# Tuning an antibody Fv against an actinomycete helix-turn-helix protein

The target was a helix-turn-helix protein from Actinomycetes, or possibly one domain of it: MVRNALPARLWSHQEAAEFLGLTPATLHQINYRGTGPRSYKVGRLRKYDPADIAAWLNQRASQPSAA

The starting binder was an antibody Fv: VH: QVQLQQSGAELARPGASVKLSCKATGYTSTRYLIQWVKQRPGQGMEWIGAIVFDDGVTRYTQKFKGKATLTADKSSSTAFMQLRSLASEDSAVYYCARKDMPQSKTGSVYWGQGTTLTVSS VL: QAVVTQESALTTSPGETVTLTCRSSTGAVANDVSFNWVQEKPDHLFTGLIGGTSNRNPGVPARFSGSLIGDKAALTITGAQTEDEAIYFCALSYDLHWVFGGGTKLTVL

Modelled complex:
């Protein structure tokens, strides 16, 4: 999906990880595996649109938790 | 110093809706979450969900999807939780808690005083 | 499904050191899990004590400390005081949501 405009304030990797209930390292591993939320590179930093974080959560929330 | 003031006790009929409030006072320059927790005697503590105050992005425990709706009003610095289709199991004390995002080195979490909801059956 | 387990009750005396533990049924990995400790006193008075596993909240007395012991989170009260009599909840964040333990009632003689 093509994003027509960036939000006024993107989230840092740490902010995204904390909202998702993950460590930054775990979120990095998820991104490395190609299963993470949509993100953007700004220089060396990975940034996230809050809307993409919410969309990723909704997709995962349809999956039953492992026991 | 951050302080959270929750709305007063509520009495409701089964099937009704209620909107609980959580006003944050005190200076903050950081992004933050307002989290909501339910406490019933004998049931322990249940995390309901969270809202990122400035962005309005929400996260819920599956059990509370469709039951709870989290919103925020920036102009009044107040977060809200609406509970719909009330039943006796919704009778509980509800807490809001604020957590900075990203979490500061101190790991500060500030709690409101709780709001008691009674649903008369 | 994940279950967070705490001792149901512990008894200590003023001046003693007591440690409360918090264990996940799915096994907590220190770097992948964040533990929080919350104190509940009468009249629903909640105080956040520890965030990020070991970070003491502002204004919390130094006698409270958080740590990991193996795969468990620990809240240690060094030199317990009578006002520390309370219920202590552990909350941990993993698998994209928060899970609370059932709480430990700490009695201080």
């Amino acid at each position: 999906m093509v994003r027509n405009a960036l939000p006024a304030r993107l989230w840092s990797h740490q902010e995204a990880a904390e909202f998702l209930g993950l460590t930054p390292a775990t979120l990095h591993q998820i991104n490395y595996r190609g299963t993470g939320p949509r993100s953007y590179k700004v220089g060396r930093l990975r940034k996230y649109d809050p809307a993409d974080i919410a969309a990723w959560l909704n997709q995962r929330a349809s999956q039953p938790s492992a026991a | 110093q951050v302080q959270l003031q929750q709305s007063g006790a509520e009495l409701a009929r089964p099937g009704a809706s209620v909107k609980l409030s959580c006003k944050a006072t005190g200076y903050t320059s950081t992004r933050y979450l307002i989290q909501w927790v339910k406490q019933r005697p004998g049931q322990g503590m249940e995390w309901i969900g969270a809202i990122v105050f400035d962005d309005g992005v929400t996260r819920y425990t599956q059990k509370f999807k469709g039951k709870a709706t989290l919103t925020a009003d920036k102009s009044s610095s107040t977060a809200f939780m609406q509970l719909r289709s009330l039943a006796s199991e919704d009778s509980a004390v509800y807490y809001c808690a604020r957590k900075d995002m990203p979490q500061s080195k101190t790991g500060s979490v500030y709690w409101g005083q709780g709001t008691t909801l009674t649903v008369s059956s | 499904q994940a279950v967070v387990t705490q001792e149901s009750a512990l008894t200590t005396s003023p001046g003693e050191t007591v440690t409360l533990t918090c264990r996940s049924s799915t096994g907590a990995v220190a770097n992948d899990v964040s533990f929080n400790w919350v104190q509940e006193k009468p009249d629903h008075l909640f105080t956040g004590l520890i965030g990020g596993t070991s970070n003491r909240n502002p204004g919390v007395p130094a006698r409270f400390s958080g740590s990991l012991i193996g795969d468990k989170a620990a809240l240690t009260i060094t030199g317990a005081q009578t006002e520390d009599e309370a219920i202590y909840f552990c909350a941990l964040s993993y698998d994209l949501h928060w899970v609370f333990g059932g709480g430990t009632k700490l009695t201080v003689l």

Residues are numbered sequentially along each chain, not by an antibody scheme. All structures and effects described here were predicted by modelling, and none was tested experimentally.

The site was formed by helices and adjoining loops. The target's Trp11 and Phe19 lay against heavy-chain Val52, Val57 and Met101, with the target's charged Arg9, Glu15 and Glu18 nearby. The light chain covered the target's Leu20 to Leu22 and reached Thr26, Trp56, Leu57 and Arg60. Each round mutated the best design so far, called the parent.

## Round 1: heavy-chain p.Arg31Thr and p.Leu33Phe, light-chain p.Val33Pro

These mutations were predicted to destabilize the complex severely. In the parent, heavy-chain Arg31 formed a salt bridge with the target's Glu15, heavy-chain Leu33 rested on Phe19, and light-chain Val33 grazed Thr23. The variant could not be placed reliably, so its contacts were unknown. Threonine cannot supply that salt bridge, which was one plausible cost.

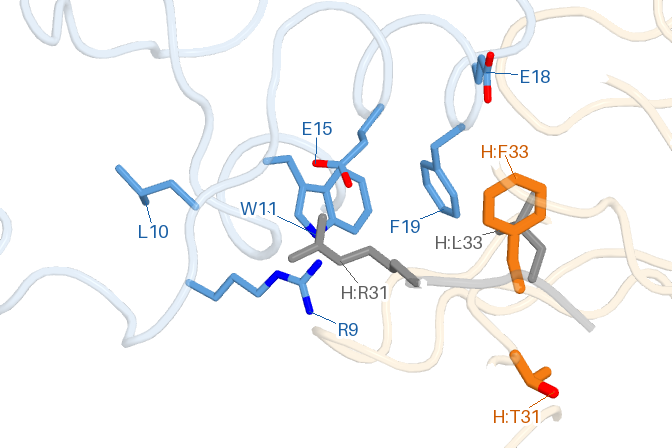
Heavy-chain p.Arg31Thr and p.Leu33Phe are overlaid on the parent's pose near target Trp11, Glu15 and Phe19, with old side chains gray, new ones orange and target residues blue. The close-ups each come from a single predicted structure, whose polar contacts are dashed; the description keeps to bonds found in a majority of the models.

## Round 2: heavy-chain p.Asp55Glu and p.Pro102Thr, light-chain p.Leu96Ile

Predicted affinity fell sharply, and no dependable pose emerged. Heavy-chain Asp55 had hydrogen-bonded to the target's Trp11, heavy-chain Pro102 had lain against Gln14 and Glu15, and light-chain Leu96 had nestled among Leu20, Leu22, Trp56, Leu57 and Arg60. Altered side-chain shapes or a looser loop without proline might have spoiled the fit.

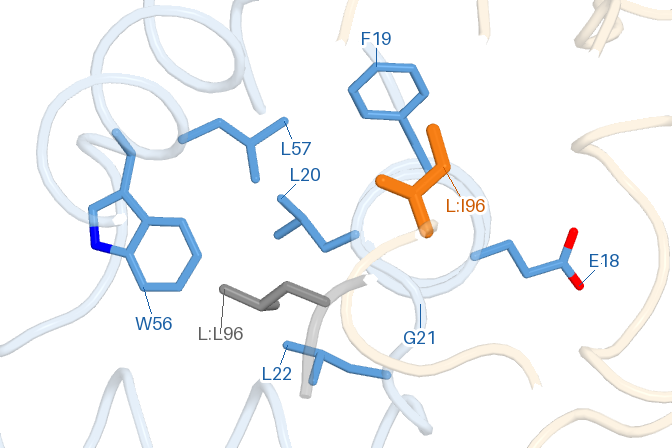
Light-chain p.Leu96Ile is overlaid on the parent's pose beside target Leu20, Leu22, Trp56 and Leu57.

## Round 3: heavy-chain p.Asp55His, light-chain p.Asn31Thr

This pair was expected to reduce affinity greatly. Light-chain Asn31 had only brushed the target's Thr23, whereas heavy-chain Asp55 had sat against Trp11 and Pro50. The variant's placement was uncertain, but losing the carboxylate that hydrogen-bonded to Trp11 seemed the likelier cause.

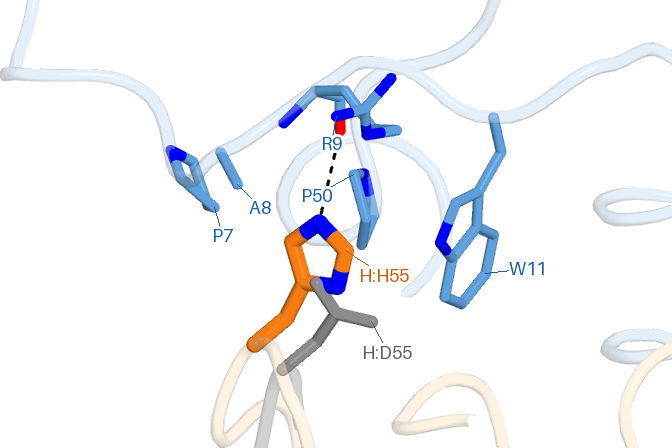
Heavy-chain p.Asp55His is shown with target Arg9, Trp11 and Pro50.

## Round 4: heavy-chain p.Leu33Phe, light-chain p.Leu96Glu and p.His97Asn

The combination was predicted to stabilize the complex and became the parent. Heavy-chain Phe33 kept leucine's contact with the target's Phe19 and also reached Glu18. Light-chain Glu96 traded leucine's hydrophobic packing for a salt bridge with the target's Arg60, while light-chain position 97 made no lasting contact before or after.

Elsewhere, heavy-chain Arg59 exchanged its hydrogen bond to the target's Leu20 backbone for packing, and heavy-chain Pro102 eased away from Gln14 and Glu15. The broader ring and new charge pair may have outweighed these losses. Evidently p.Leu33Phe, also present in round 1, was acceptable in different company.

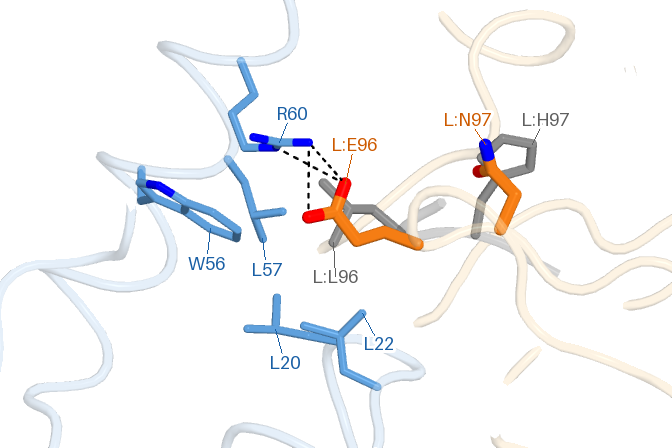
Light-chain p.Leu96Glu and p.His97Asn are shown with target Leu20, Trp56, Leu57 and Arg60.

## Round 5: heavy-chain p.Phe33Tyr and p.Val57Thr, light-chain p.Ser93Thr

These small changes were predicted to be very harmful, leaving the binding mode unresolved. Heavy-chain Phe33 and Val57 had both touched the target's Phe19, and light-chain Ser93 had hydrogen-bonded to the Gly21 backbone. New hydroxyls may have been costly to bury beside Phe19, or the extra methyl may have crowded Gly21.

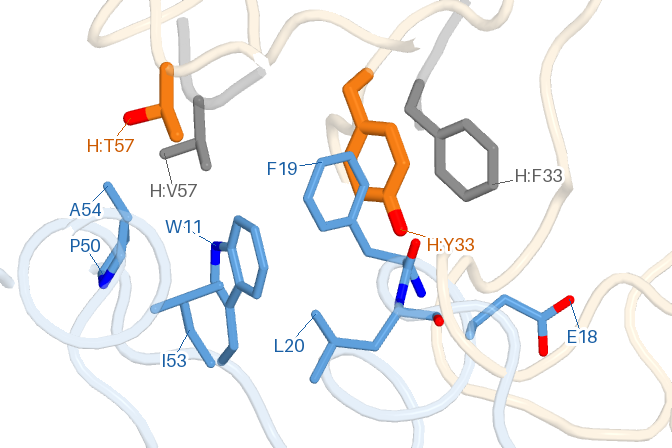
Heavy-chain p.Val57Thr and p.Phe33Tyr are overlaid on the parent's pose near target Trp11, Glu18 and Phe19.

## Round 6: heavy-chain p.Phe33Trp, p.Val57Leu and p.Thr58Trp

Enlarging these residues made predicted affinity fall steeply. Heavy-chain Val57 had fitted among the target's Trp11, Phe19, Pro50 and Ala54, with heavy-chain Phe33 also on Phe19 and Thr58 at the margin. Overcrowding was a reasonable inference, though there was no reliable structure to confirm it.

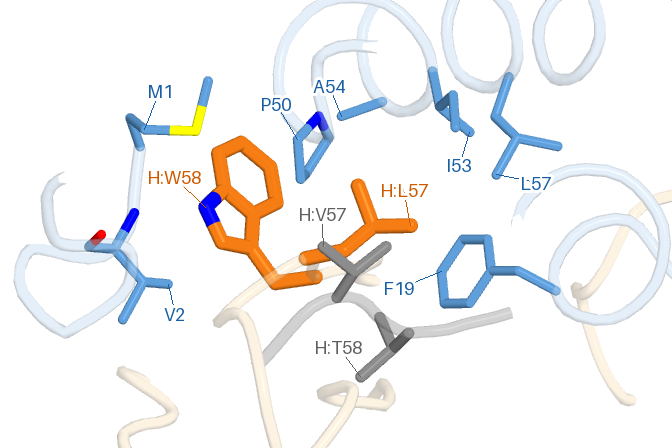
Heavy-chain p.Val57Leu and p.Thr58Trp are shown with target Phe19, Pro50, Ala54 and Leu57.

## Round 7: heavy-chain p.Lys105Thr, light-chain p.Asp32Phe and p.Asp95Phe

A large reduction in affinity was expected, and the variant found no convincing position. Light-chain Asp95 had paired with the target's Arg60, the backbone of light-chain Asp32 had hydrogen-bonded to Thr26, and heavy-chain Lys105 had skimmed Gln14. Removing a charge partner of Arg60 probably contributed.

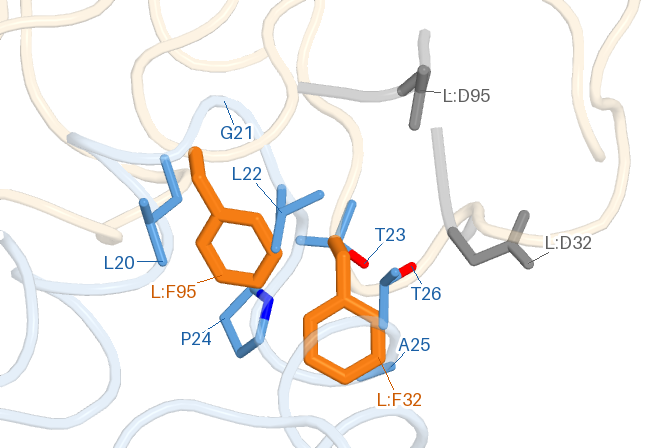
Light-chain p.Asp95Phe and p.Asp32Phe are overlaid on the parent's pose near target Leu20, Leu22 and Thr26.

## Round 8: heavy-chain p.Thr58Gly, light-chain p.Asn31Lys

Together these were predicted to destabilize the complex badly. Heavy-chain Thr58 had hardly met the target's Phe19 and Leu57, and light-chain Asn31 had hardly met Thr23. Those contacts did not explain the result, and the new ones were undetermined. Glycine might have loosened the backbone between heavy-chain Val57 and Arg59.

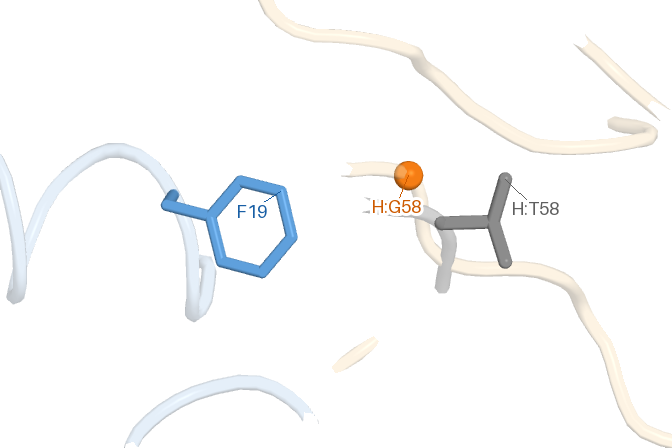
Heavy-chain p.Thr58Gly is shown with target Phe19.

## Round 9: heavy-chain p.Phe33Asn and p.Asp55Tyr

Predicted affinity dropped far below the parent's, with no trustworthy pose. Asparagine would offer the target's Glu18 and Phe19 much less surface than phenylalanine had. Tyrosine would put a bulky ring where aspartate had fitted against Trp11 and Pro50. Either could have been responsible.

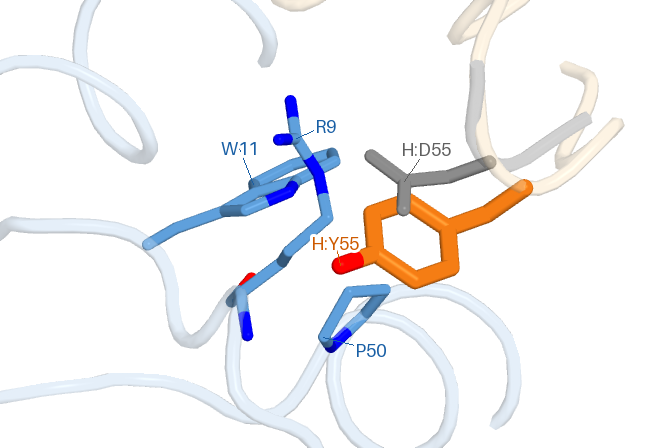
Heavy-chain p.Asp55Tyr is overlaid on the parent's pose beside target Arg9, Trp11 and Pro50.

## Round 10: heavy-chain p.Arg31Thr and p.Met101Trp

The pair was predicted to be highly harmful. Both original side chains had lain against the target's Trp11 and Glu15, and the arginine had also bonded to Glu15 and the Arg9 backbone. The new arrangement was unclear, but a short threonine and a rigid indole seemed poor substitutes for long, flexible side chains.

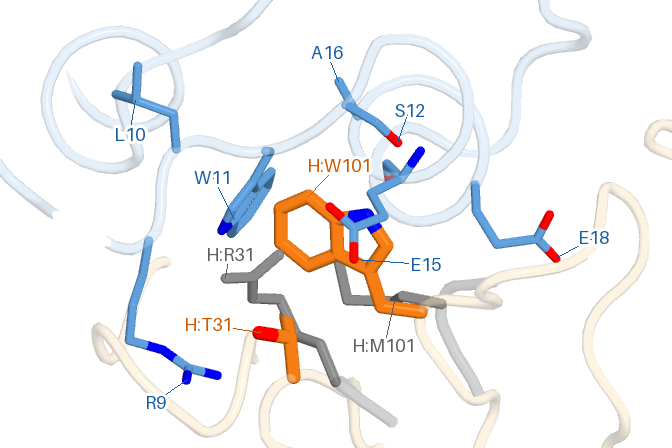
Heavy-chain p.Met101Trp and p.Arg31Thr are overlaid on the parent's pose near target Arg9, Trp11 and Glu15.

## Round 11: heavy-chain p.Arg31Lys and p.Arg59Tyr, light-chain p.Trp98Gln

This set was expected to reduce affinity drastically and gave no settled structure. Heavy-chain Arg59 had hydrogen-bonded to the target's Phe19 backbone while lying along Leu20 and Leu57, and light-chain Trp98 had covered Gly21. Tyrosine probably could not copy arginine's double role. Lysine kept the charge at heavy-chain position 31, though perhaps not the bonding geometry.

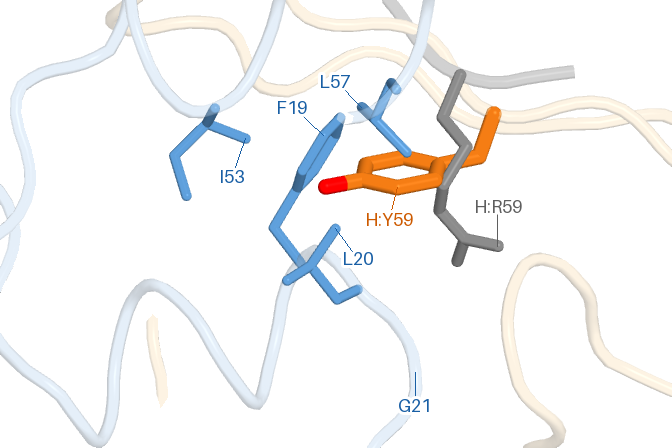
Heavy-chain p.Arg59Tyr is overlaid on the parent's pose beside target Phe19, Leu20 and Leu57.

## Round 12: heavy-chain p.Asp54Glu and p.Val109Glu, light-chain p.Val33Tyr

Predicted affinity rose, and all three mutations were carried forward. Heavy-chain Asp54 had scarcely reached the target's Arg9, but glutamate, one methylene longer, formed a salt bridge with it. Heavy-chain position 109 still had no steady contact, and light-chain Tyr33 grazed Thr23 as valine had. The added reach was the most visible explanation, although it was not tested alone and light-chain Glu96 lost its bridge to the target's Arg60.

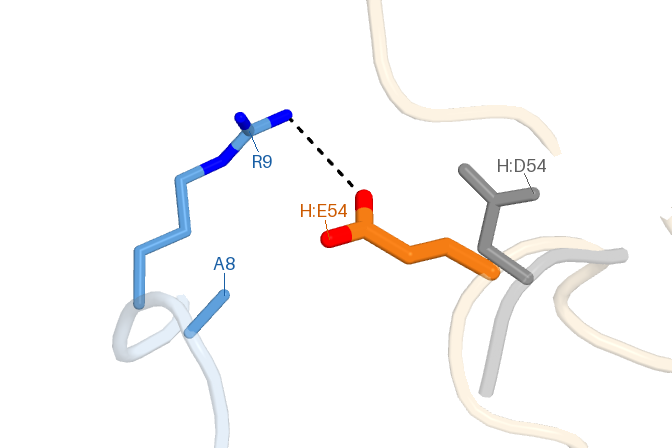
Heavy-chain p.Asp54Glu is shown with target Ala8 and Arg9.

## Round 13: heavy-chain p.Arg31Trp and p.Pro102Asn

These were predicted to destabilize the complex greatly, and its geometry became uncertain. Heavy-chain Pro102 had been only marginally in contact, whereas Arg31 had engaged the target's Arg9, Trp11 and Glu15. Suspicion therefore fell on tryptophan, which cannot form a salt bridge, though a change in loop shape remained possible.

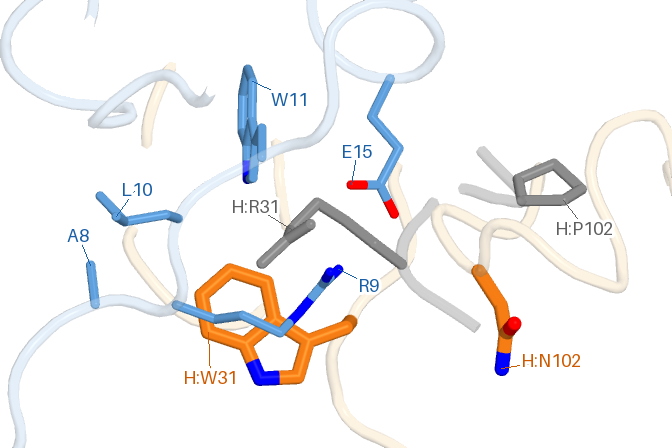
Heavy-chain p.Arg31Trp and p.Pro102Asn are shown with target Arg9, Trp11 and Glu15.

## Round 14: heavy-chain p.Asp55Phe and p.Lys105Tyr, light-chain p.Asp32Ser

Predicted affinity fell a long way, and the variant could not be positioned with confidence. Heavy-chain Lys105 had been peripheral, and light-chain Asp32 had bonded to the target's Thr26 through backbone, which serine retains. The clearest liability was phenylalanine, unable to replace the hydrogen bond from heavy-chain Asp55 to the target's Trp11.

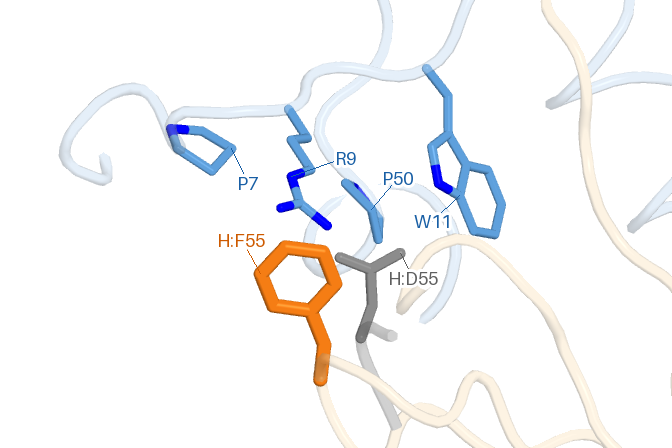
Heavy-chain p.Asp55Phe is shown with target Arg9, Trp11 and Pro50.

## Round 15: light-chain p.Tyr94His and p.Trp98Arg

This pair was expected to enhance affinity and joined the parent. Light-chain His94 just reached the target's Gly21, where tyrosine had made no steady contact, while light-chain Arg98 gave up tryptophan's packing there. Heavy-chain Arg31 also lost its packing against Glu15, and light-chain Asp32 its hydrogen bond to Thr26. The contacts did not account for the gain.

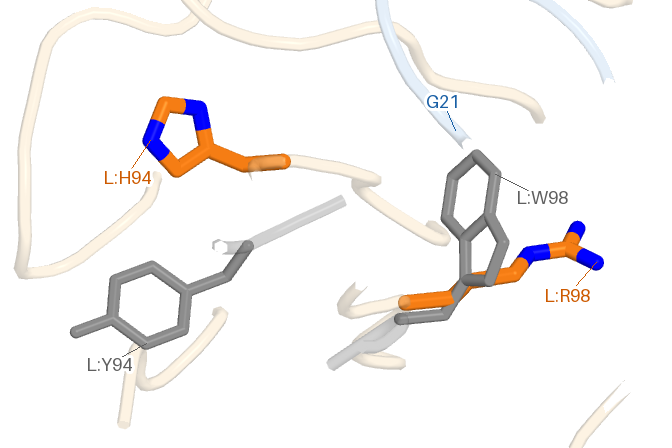
Light-chain p.Tyr94His and p.Trp98Arg are shown with target Gly21.

## Round 16: heavy-chain p.Asp55Glu, light-chain p.Asp95Glu

Lengthening these acids was predicted to be harmless but of no clear benefit, so the parent was kept. Heavy-chain Glu55 preserved aspartate's contacts with the target's Trp11 and Pro50, suggesting that it had not been the sole problem in round 2. Light-chain Glu95 kept the Arg60 bridge and added packing against Leu22 and a backbone hydrogen bond with Leu20. Heavy-chain Arg31 lost its bond to the Arg9 backbone, perhaps offsetting those gains.

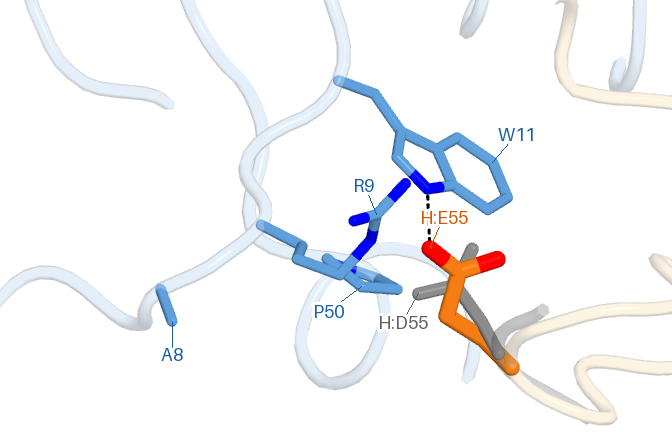
Heavy-chain p.Asp55Glu is shown with target Arg9, Trp11 and Pro50.

## The accumulated mutations

The best design came from round 15, with predicted affinity far above the start and a confidently modelled interface. It carried heavy-chain p.Leu33Phe, p.Asp54Glu and p.Val109Glu, and light-chain p.Val33Tyr, p.Tyr94His, p.Leu96Glu, p.His97Asn and p.Trp98Arg.

Its sequence was: VH: QVQLQQSGAELARPGASVKLSCKATGYTSTRYFIQWVKQRPGQGMEWIGAIVFEDGVTRYTQKFKGKATLTADKSSSTAFMQLRSLASEDSAVYYCARKDMPQSKTGSEYWGQGTTLTVSS VL: QAVVTQESALTTSPGETVTLTCRSSTGAVANDYSFNWVQEKPDHLFTGLIGGTSNRNPGVPARFSGSLIGDKAALTITGAQTEDEAIYFCALSHDENRVFGGGTKLTVL

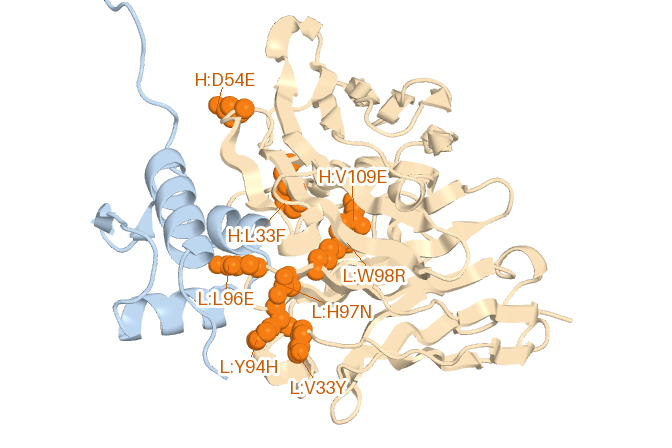
The whole final complex is shown with the target pale blue, the binder pale orange and side chains that differ from the start as orange spheres.

## What the predictions favored

The target's Trp11 and Phe19 called for closely fitted nonpolar side chains, supplied by heavy-chain Phe33, Val52, Val57 and Met101. Beside them, the predictions favored aspartate or glutamate at heavy-chain position 55 to hydrogen-bond with Trp11, and heavy-chain Arg59 to engage the Phe19 backbone.

Complementary charges surrounded this core. Heavy-chain Arg31 and Lys99 paired with the target's Glu15 and Glu18, respectively. Light-chain Asp95 and Glu96 both paired with Arg60, the Glu96 bridge having returned. The bridge from heavy-chain Glu54 to Arg9 did not persist in the final model and looked less dependable.

The predictions argued against replacing heavy-chain Arg31, putting a ring at heavy-chain position 55, or adding polarity or further bulk at heavy-chain positions 33 and 57. Because every round combined mutations, these were recurring patterns rather than isolated effects.